Scientist: The target is a peptidoglycan/xylan/chitin deacetylase of the PgdA/CDA1 family, from Actinomycetospora.

Its sequence is: MTLLTALGRSVGPVLSGRVLFSLPTRAPRFALTVDDGPSPATTPALLDALARHGARASFFLLGDQAEAHPDLVARIAADGHELGNHTWRDEPTWTLPVAEFREKLHATQRVLTAHGPVRWFRPGSGWPTEAHLAVAEQVGLRCVLGSAAAIDGSGAGGPRSARLLDLVVRRGTIVVLHEGTPGRRAVAATVDALLARTARRGLAAVTLSELAG

The starting minibinder is: MTLKEEIEVYADDFARKLRDDLADDEPLTEDEIDDVVSFFANNSLNFLKHFIPLEDAMEAHKHARKYLRKQLQ

This is the structural model for those sequences.
């Protein structure tokens, strides 16, 4: 149980159903979620690591990258992973006018839904506003922020990041990882090490939709 | 229970689990302790600034970092 779960007690009614930090379950399952893909530099190795462990993840894809790399999006979907909307490009979401946010969210949704269903949205850096949440909800998307984020800095990652994540991952945890740039190549090693650790604890990585049940 | 007390409970549990995982490994370097403390504080407190006054969220972050560092030393 993370401190976010305990603090959610004091803010839970306001956030119930609108912004997800975790997905409570009795099943021994958690969700890996990965932001900022697809990228030829990082996505193939990440998919290989997931396949080696028989694990499934949810990929919050940038619309401009998904449009540029449709073969990678198709591979993510074909391997049984879930697609999520991470807006059009890597930029602060909350400084966008609501009309521009709506257009970018829809454009991304159109690109991704050619490859499979998309039920989840994760904003860029910062916190969603009421207006932005309403737009996402009108599109049929639920906002997911997550409950355990990796250390993603240059040179950070791999086994050390996996060790720290393993200390906080529980049934219903939503892990947040990042890919997309050459400096984030360690994400595949982080996933590989984390999945080895969590498997010894009897925890399975599944998609957000599978975790939600 | 107060926010500071809740932070201390989670920090103690986190520190205990980390020590158990490290067992007979080499002691953490100062840089590794910095990473652990930042990991804990960011994952535990990152969203507080949206729900409580910024000054209180900053104090919670300071407390979490100071407390956990002490538990790791």
């Amino acid at each position: 149980m993370t401190l976010l779960t305990a603090l959610g007690r004091s803010v839970g009614p306001v956030l119930s159903g609108r912004v997800l930090f975790s997905l409570p379950t009795r099943a021994p399952r958690f969700a890996l979620t990965v932001d900022d893909g697809p990228s030829p530099a990082t996505t193939p190795a990440l998919l290989d690591a997931l396949a080696r462990h028989g694990a499934r993840a949810s990929f919050f894809l940038l619309g401009d990258q998904a449009e540029a790399h449709p073969d990678l999006v198709a591979r993510i979907a074909a391997d049984g992973h879930e697609l999520g909307n991470h807006t059009w490009r890597d930029e602060p979401t909350w400084t966008l006018p609501v009309a521009e946010f709506r257009e970018k969210l829809h454009a991304t949704q159109r690109v991704l839904t050619a490859h499979g269903p998309v039920r989840w949205f994760r904003p860029g850096s910062g916190w969603p506003t009421e207006a932005h949440l309403a737009v996402a909800e009108q599109v049929g998307l639920r906002c997911v922020l997550g409950s355990a984020a990796a250390i993603d800095g240059s040179g950070a990652g791999g086994p050390r990041s996996a060790r720290l994540l393993d200390l906080v991952v529980r049934r219903g945890t939503i892990v947040v990882l990042h890919e997309g740039t050459p400096g984030r190549r360690a994400v595949a090693a982080t996933v590989d090490a984390l999945l080895a650790r969590t498997a010894r604890r009897g925890l399975a990585a599944v998609t957000l939709s599978e975790l939600a049940g | 229970m107060t926010l500071k007390e809740e932070i201390e409970v989670y920090a103690d549990d986190f520190a205990r689990k980390l020590r158990d995982d490290l067992a007979d490994d080499e002691p953490l370097t100062e840089d590794e302790i910095d990473d652990v403390v930042s990991f804990f504080a960011n994952n535990s407190l990152n969203f507080l600034k949206h729900f409580i006054p910024l000054e209180d969220a900053m104090e919670a972050h300071k407390h979490a970092r100071k407390y956990l560092r002490k538990q790791l030393q």

Colleague: All structures and effects on binding here are computed predictions, not measurements.

Scientist: Does E32L, in the binder's second helix, impair binding?

Colleague: No, predicted binding improves greatly. Both side chains rest against target R160, but the glutamate forms no salt bridge there, and leucine may better suit the arginine's hydrocarbon stem. Binder D31 gains a backbone hydrogen bond with that arginine, and binder E26 replaces D25 in pairing with target R163. This design becomes the current lead.

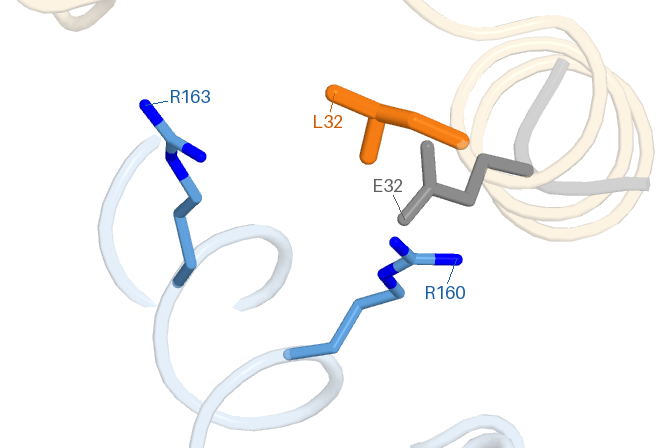
E32L beside target R160 and R163, with the old side chain gray, the new one orange and target residues blue. These views use one predicted model apiece and draw its polar contacts as dashes; the text counts only contacts that most of the models share.

Scientist: True or false: adding N43F, further along that helix, favors binding.

Colleague: False; predicted binding falls sharply. The asparagine touches target A148 and hydrogen-bonds to the backbone of target A149. Phenylalanine cannot make that bond and meets target L4 instead, so the likely cost is a lost polar anchor.

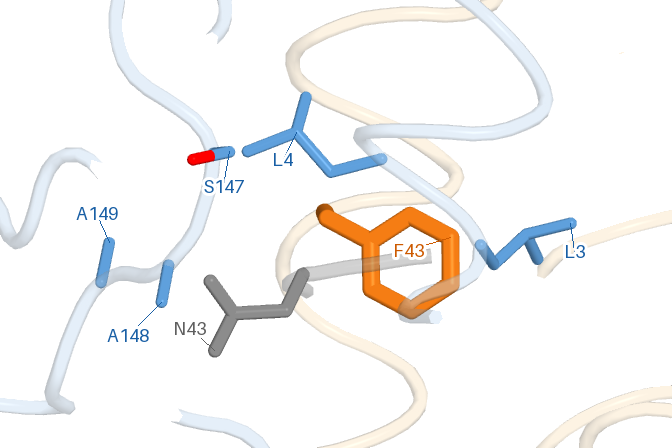
N43F with target L4, A148 and A149.

Scientist: Compared with the current lead, does F39S+N43M bind better?

Colleague: No, it is predicted to be far weaker. Binder F39, in the second helix, covers a hydrophobic patch of target I151, L164, L165 and V168, which serine hardly reaches. Methionine contacts target A149, L164 and L165 but lacks the backbone bond. Either loss could matter, and this design cannot separate them.

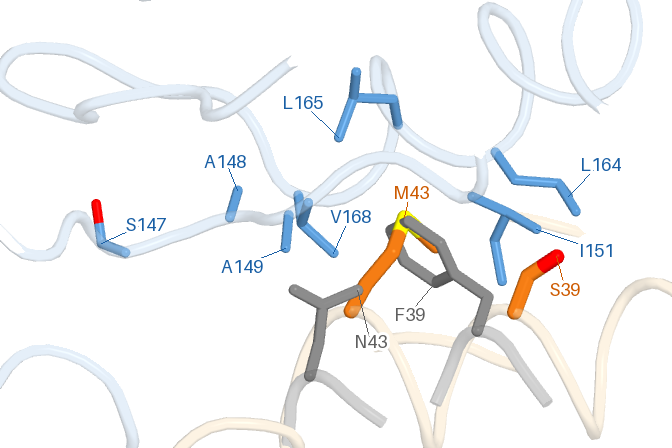
F39S+N43M with target A149, I151, L164, L165 and V168.

Scientist: How would you describe the impact of S38I?

Colleague: Negligible, the prediction suggests. Neither serine nor isoleucine keeps in contact with the target from this second-helix position, so the added hydrophobic surface has no partner. S38 stays.

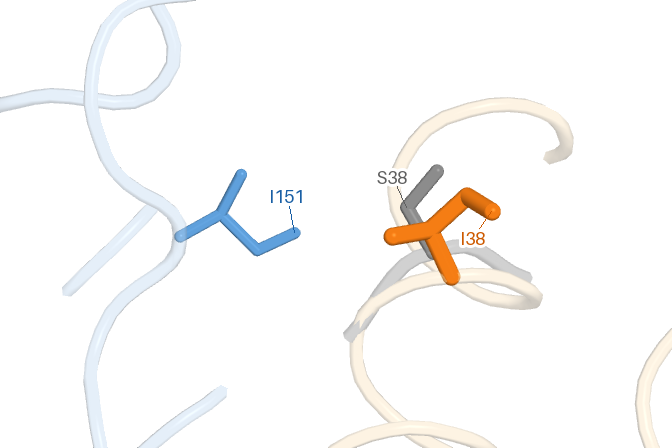
S38I with target I151.

Scientist: Does D35T, in the same helix, impair binding?

Colleague: Yes, modelled binding is weaker. Threonine still lies against target R160 but cannot replace the aspartate's salt bridge, and binder D31 loses its hydrogen bond too. Binder E26 picks up a bridge to that arginine, apparently without making up the difference.

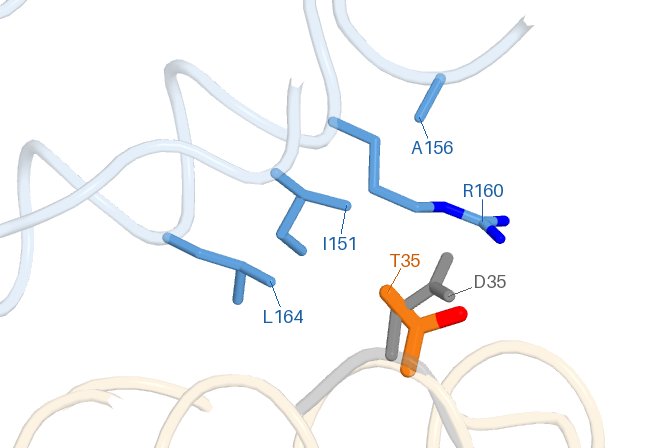
D35T with target I151, R160 and L164.

Scientist: True or false: F47W favors binding relative to the current lead.

Colleague: False; predicted binding is about the same. Late in the second helix, the phenylalanine contacts target L4, F21, W127 and L145, while tryptophan contacts target L7 and F21. This nonpolar surface seems to accept either ring, and the change is not kept.

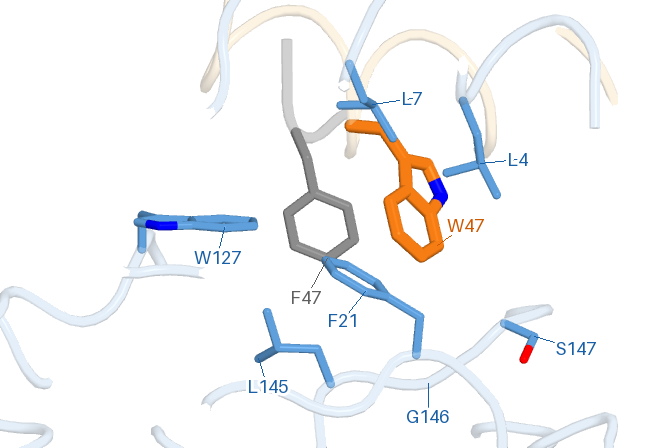
F47W among target L4, L7, F21, W127 and L145.

Scientist: Does the L22F+S38M design improve on the current lead?

Colleague: No, computed binding declines. Binder L22, in the loop between the first two helices, only grazes target R163, whereas phenylalanine settles against target R163 and L164. Binder position 38 still has no lasting contact. The extra packing may be outweighed by losses elsewhere: binder D31 with target R160, and binder F47 with target F21.

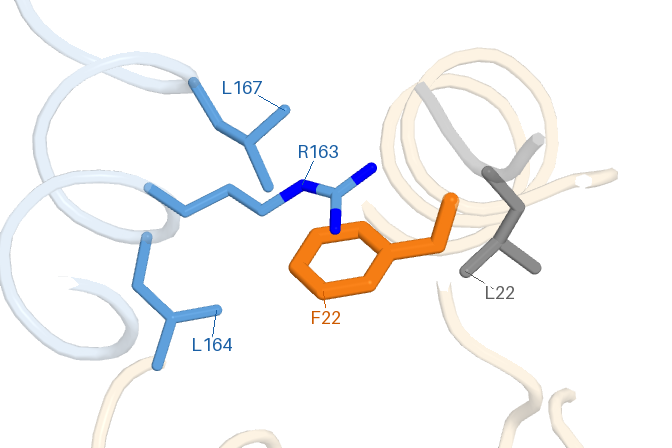
L22F with target R163, L164 and L167.

Scientist: What is the impact of F40T+F47E, both in the second helix?

Colleague: Negative, by the prediction. Threonine gives up a faint contact with target L3. Glutamate touches target L3 and L4 and hydrogen-bonds to the latter's backbone, but leaves target F21, W127 and L145. Trading a ring for a charge probably suits that surface poorly, though F40T may share the blame.

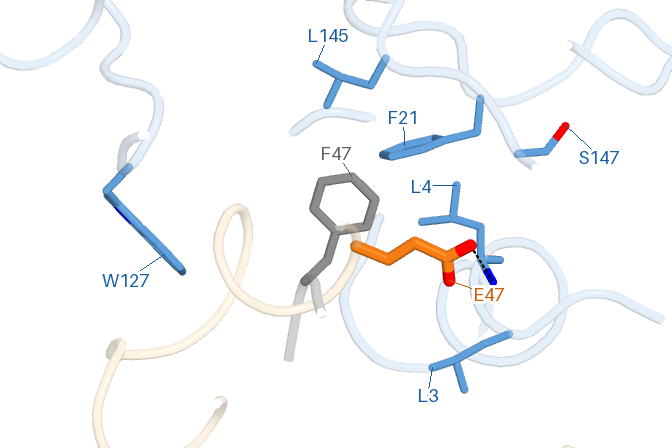
F47E with target L3, L4, F21, W127 and L145.

Scientist: Does the loop change L22Y impair binding?

Colleague: Yes, binding is predicted to suffer. Tyrosine makes fuller contact with target R163, and binder D25 regains its bridge to that residue, but binder D31 loses its bond to target R160. Phenylalanine shows the same trade, suggesting that a ring here disturbs the neighboring contacts.

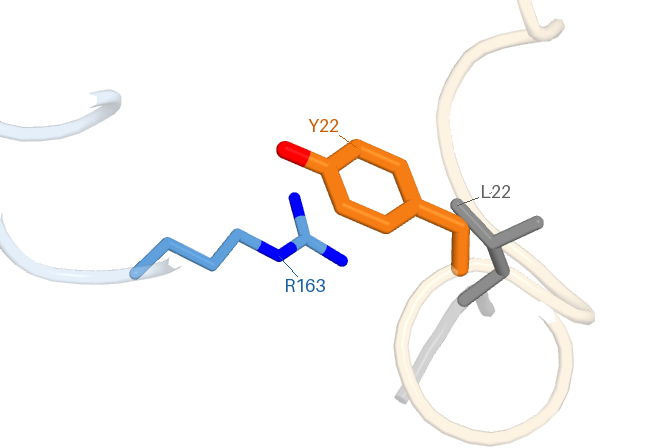
L22Y beside target R163.

Scientist: True or false: L22D+N43W favors binding.

Colleague: False; a large loss is predicted. The loop aspartate finds no stable partner, and binder D31 again loses its bond. Tryptophan only brushes target L4 and S147, giving up the hydrogen bond to target A149. That resembles N43F, although neither change is isolated here.

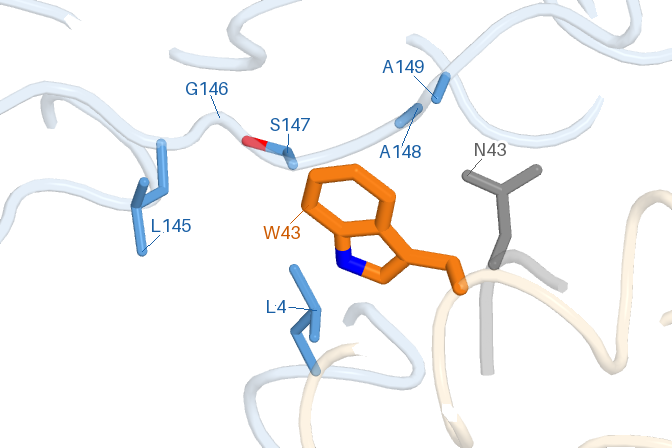
N43W with target L4, S147, A148 and A149.

Scientist: Compared with the current lead, is binding improved by S44L+F47Y?

Colleague: Yes, predicted binding improves, and this second-helix pair joins E32L in the current lead. Leucine skims target L4 where serine skims target L3 and L7. Tyrosine keeps only target F21 among the phenylalanine's partners. These contacts do not explain the gain, and neither change can take the credit alone.

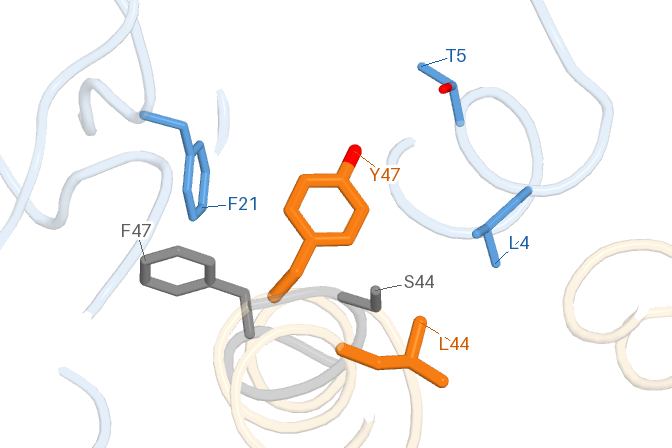
S44L+F47Y with target L4, T5 and F21, the old binder overlaid on the new pose.

Scientist: How would you describe the impact of Y10L, in the first helix?

Colleague: Most likely negligible, going by the prediction. The tyrosine lies against target T2 and L4, while leucine just reaches the latter. That contact with the start of the target chain seems to contribute little. Y10 stays.

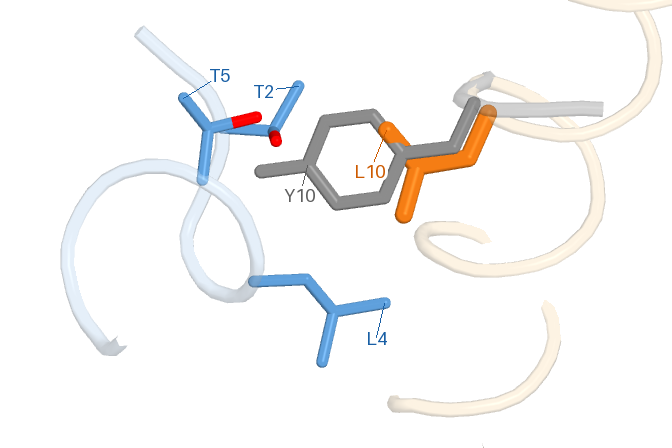
Y10L with target T2, L4 and T5.

Scientist: Does N43Y impair binding?

Colleague: Yes, computed binding weakens. Tyrosine keeps target A148 and reaches target V168, but the bond to the target's A149 backbone disappears, as with every replacement here. Binder D21 and D35 also lose their packing against target L167 and I151, respectively. Added bulk appears a poor substitute for the amide.

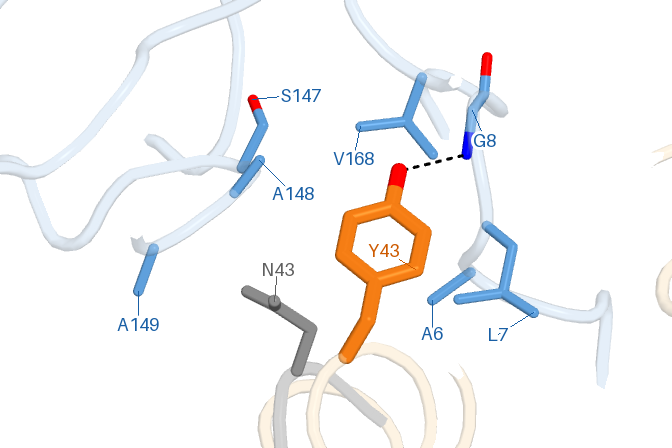
N43Y with target A148, A149 and V168.

Scientist: True or false: H50N, near the end of the second helix, favors binding.

Colleague: False; predicted binding is essentially unaffected. Histidine contacts target F21, W127 and L145, while asparagine contacts target L15 and F21, and binder Y47 gains target G8. The new contacts may offset the old. The current lead keeps H50.

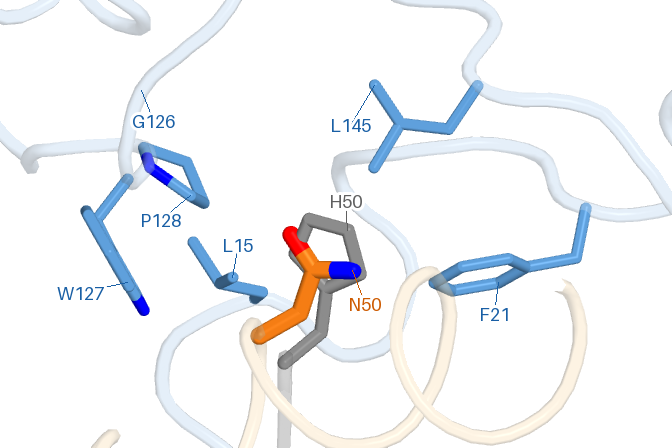
H50N with target L15, F21, W127 and L145.

Scientist: Does the V36A design bind better than the current lead?

Colleague: Yes, it is predicted to, and V36A is carried forward. In the second helix, valine presses against target L164, which alanine scarcely reaches. Meanwhile, binder D21 gains a backbone hydrogen bond with target R163. The smaller side chain may let the binder settle more favorably against this target helix.

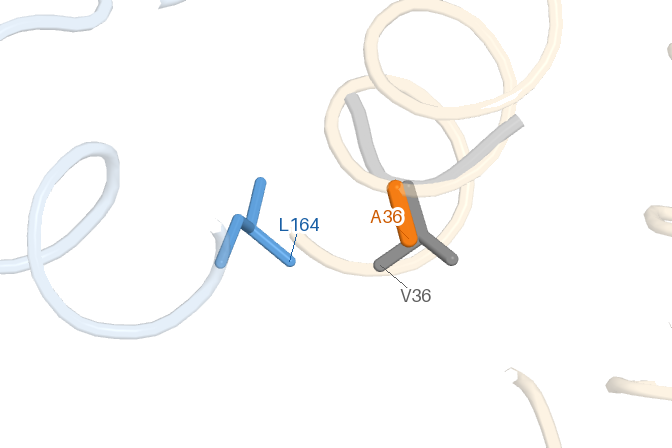
V36A beside target L164.

Scientist: What impact does E6L have?

Colleague: Next to none is expected. Neither side chain holds a target contact from this first-helix position. Binder L44 gains packing against target L3 with no evident benefit, so E6 stays.

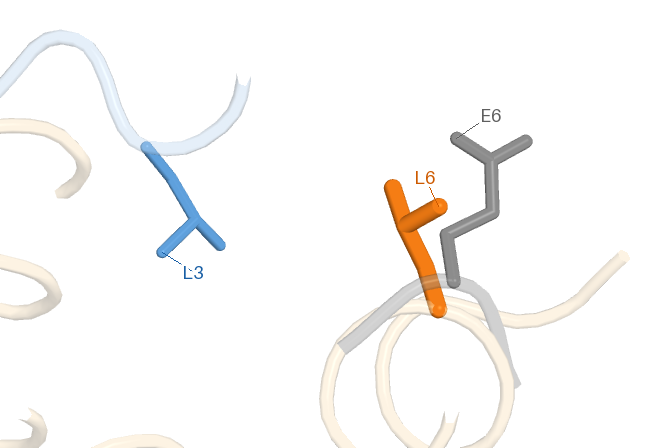
E6L with target L3.

Scientist: With A36 now in the binder, does H50N impair binding?

Colleague: No, modelled binding is left intact. Histidine here touches target F21, P128 and L145, and asparagine retains only the first. The ring seems dispensable in both backgrounds, but with nothing gained the current lead stands.

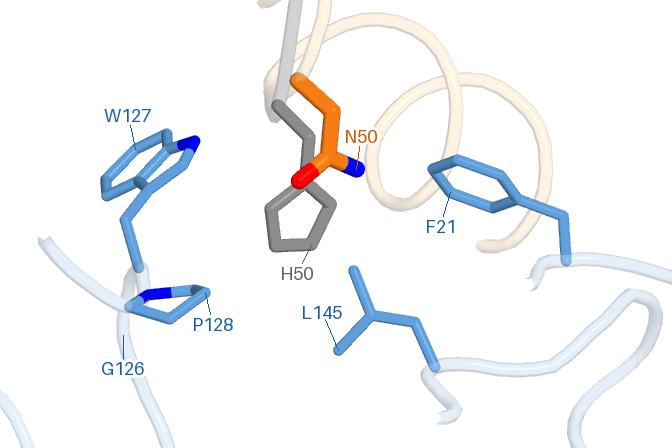
H50N with target F21, P128 and L145.

Scientist: True or false: L32E+D35E favors binding.

Colleague: False; predicted binding drops. Glutamate at binder position 32 has only a weak touch on target R160. At position 35, the longer acid keeps the salt bridge but exchanges target I151 for L164. Binder E26 also loses its bridge to target R163. The decline fits the earlier benefit of leucine, though D35E may contribute.

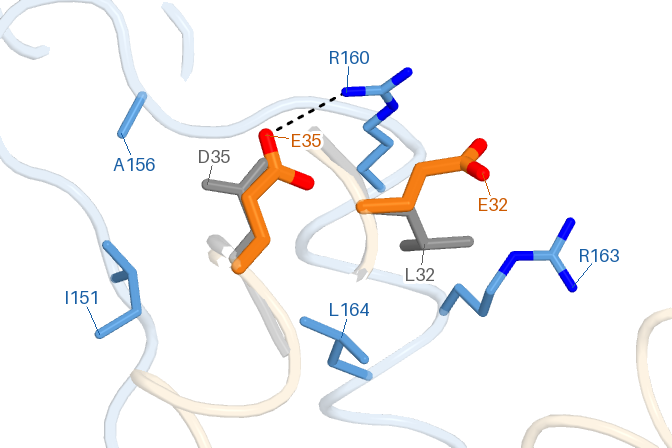
L32E+D35E with target I151, R160, R163 and L164.

Scientist: Which design is best overall?

Colleague: The one carrying E32L+V36A+S44L+F47Y, predicted to bind far better than the start, with a confidently modelled interface.

Its sequence is: MTLKEEIEVYADDFARKLRDDLADDEPLTEDLIDDAVSFFANNLLNYLKHFIPLEDAMEAHKHARKYLRKQLQ

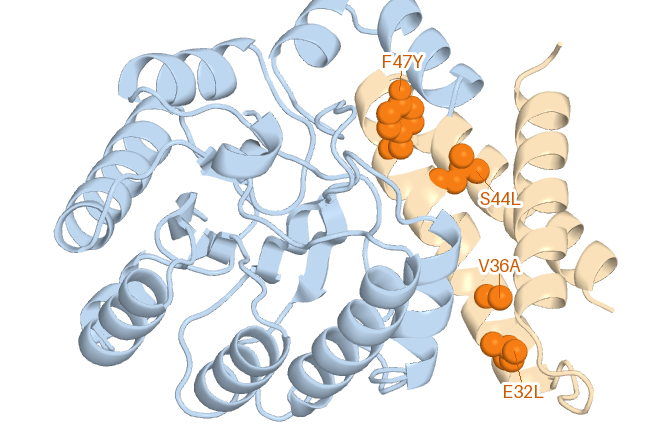
The whole final complex, with the target pale blue, the binder pale orange and the side chains of E32L+V36A+S44L+F47Y as orange spheres.

Scientist: What does this target want from a binder?

Colleague: The predictions favor a hydrophobic center with a polar anchor. Binder F39 covers target I151, L164, L165 and V168, while binder F14 and L18 lie against target L167. Binder N43 bonds to the backbone of target A149, and every design replacing it fares worse. At binder position 36, alanine is preferred to valine.

Around the target's arginines, they favor acids together with nonpolar packing. Binder D35 pairs with target R160 while binder L32 lies against it. Binder D21 and E26 pair with target R163, and D21 also reaches target R197.

At the other end, they favor an aromatic residue at binder position 47, best as tyrosine together with L44. In the final model, that tyrosine contacts target L4, G8 and F21 and hydrogen-bonds to the L4 backbone.

They argue against rings at binder positions 22 and 43, glutamate at 32 and losing the acid at 35. Serine at 39 and glutamate at 47 also look unfavorable, though only on evidence from paired changes. The single changes at binder positions 6, 10, 38 and 50 make little predicted difference.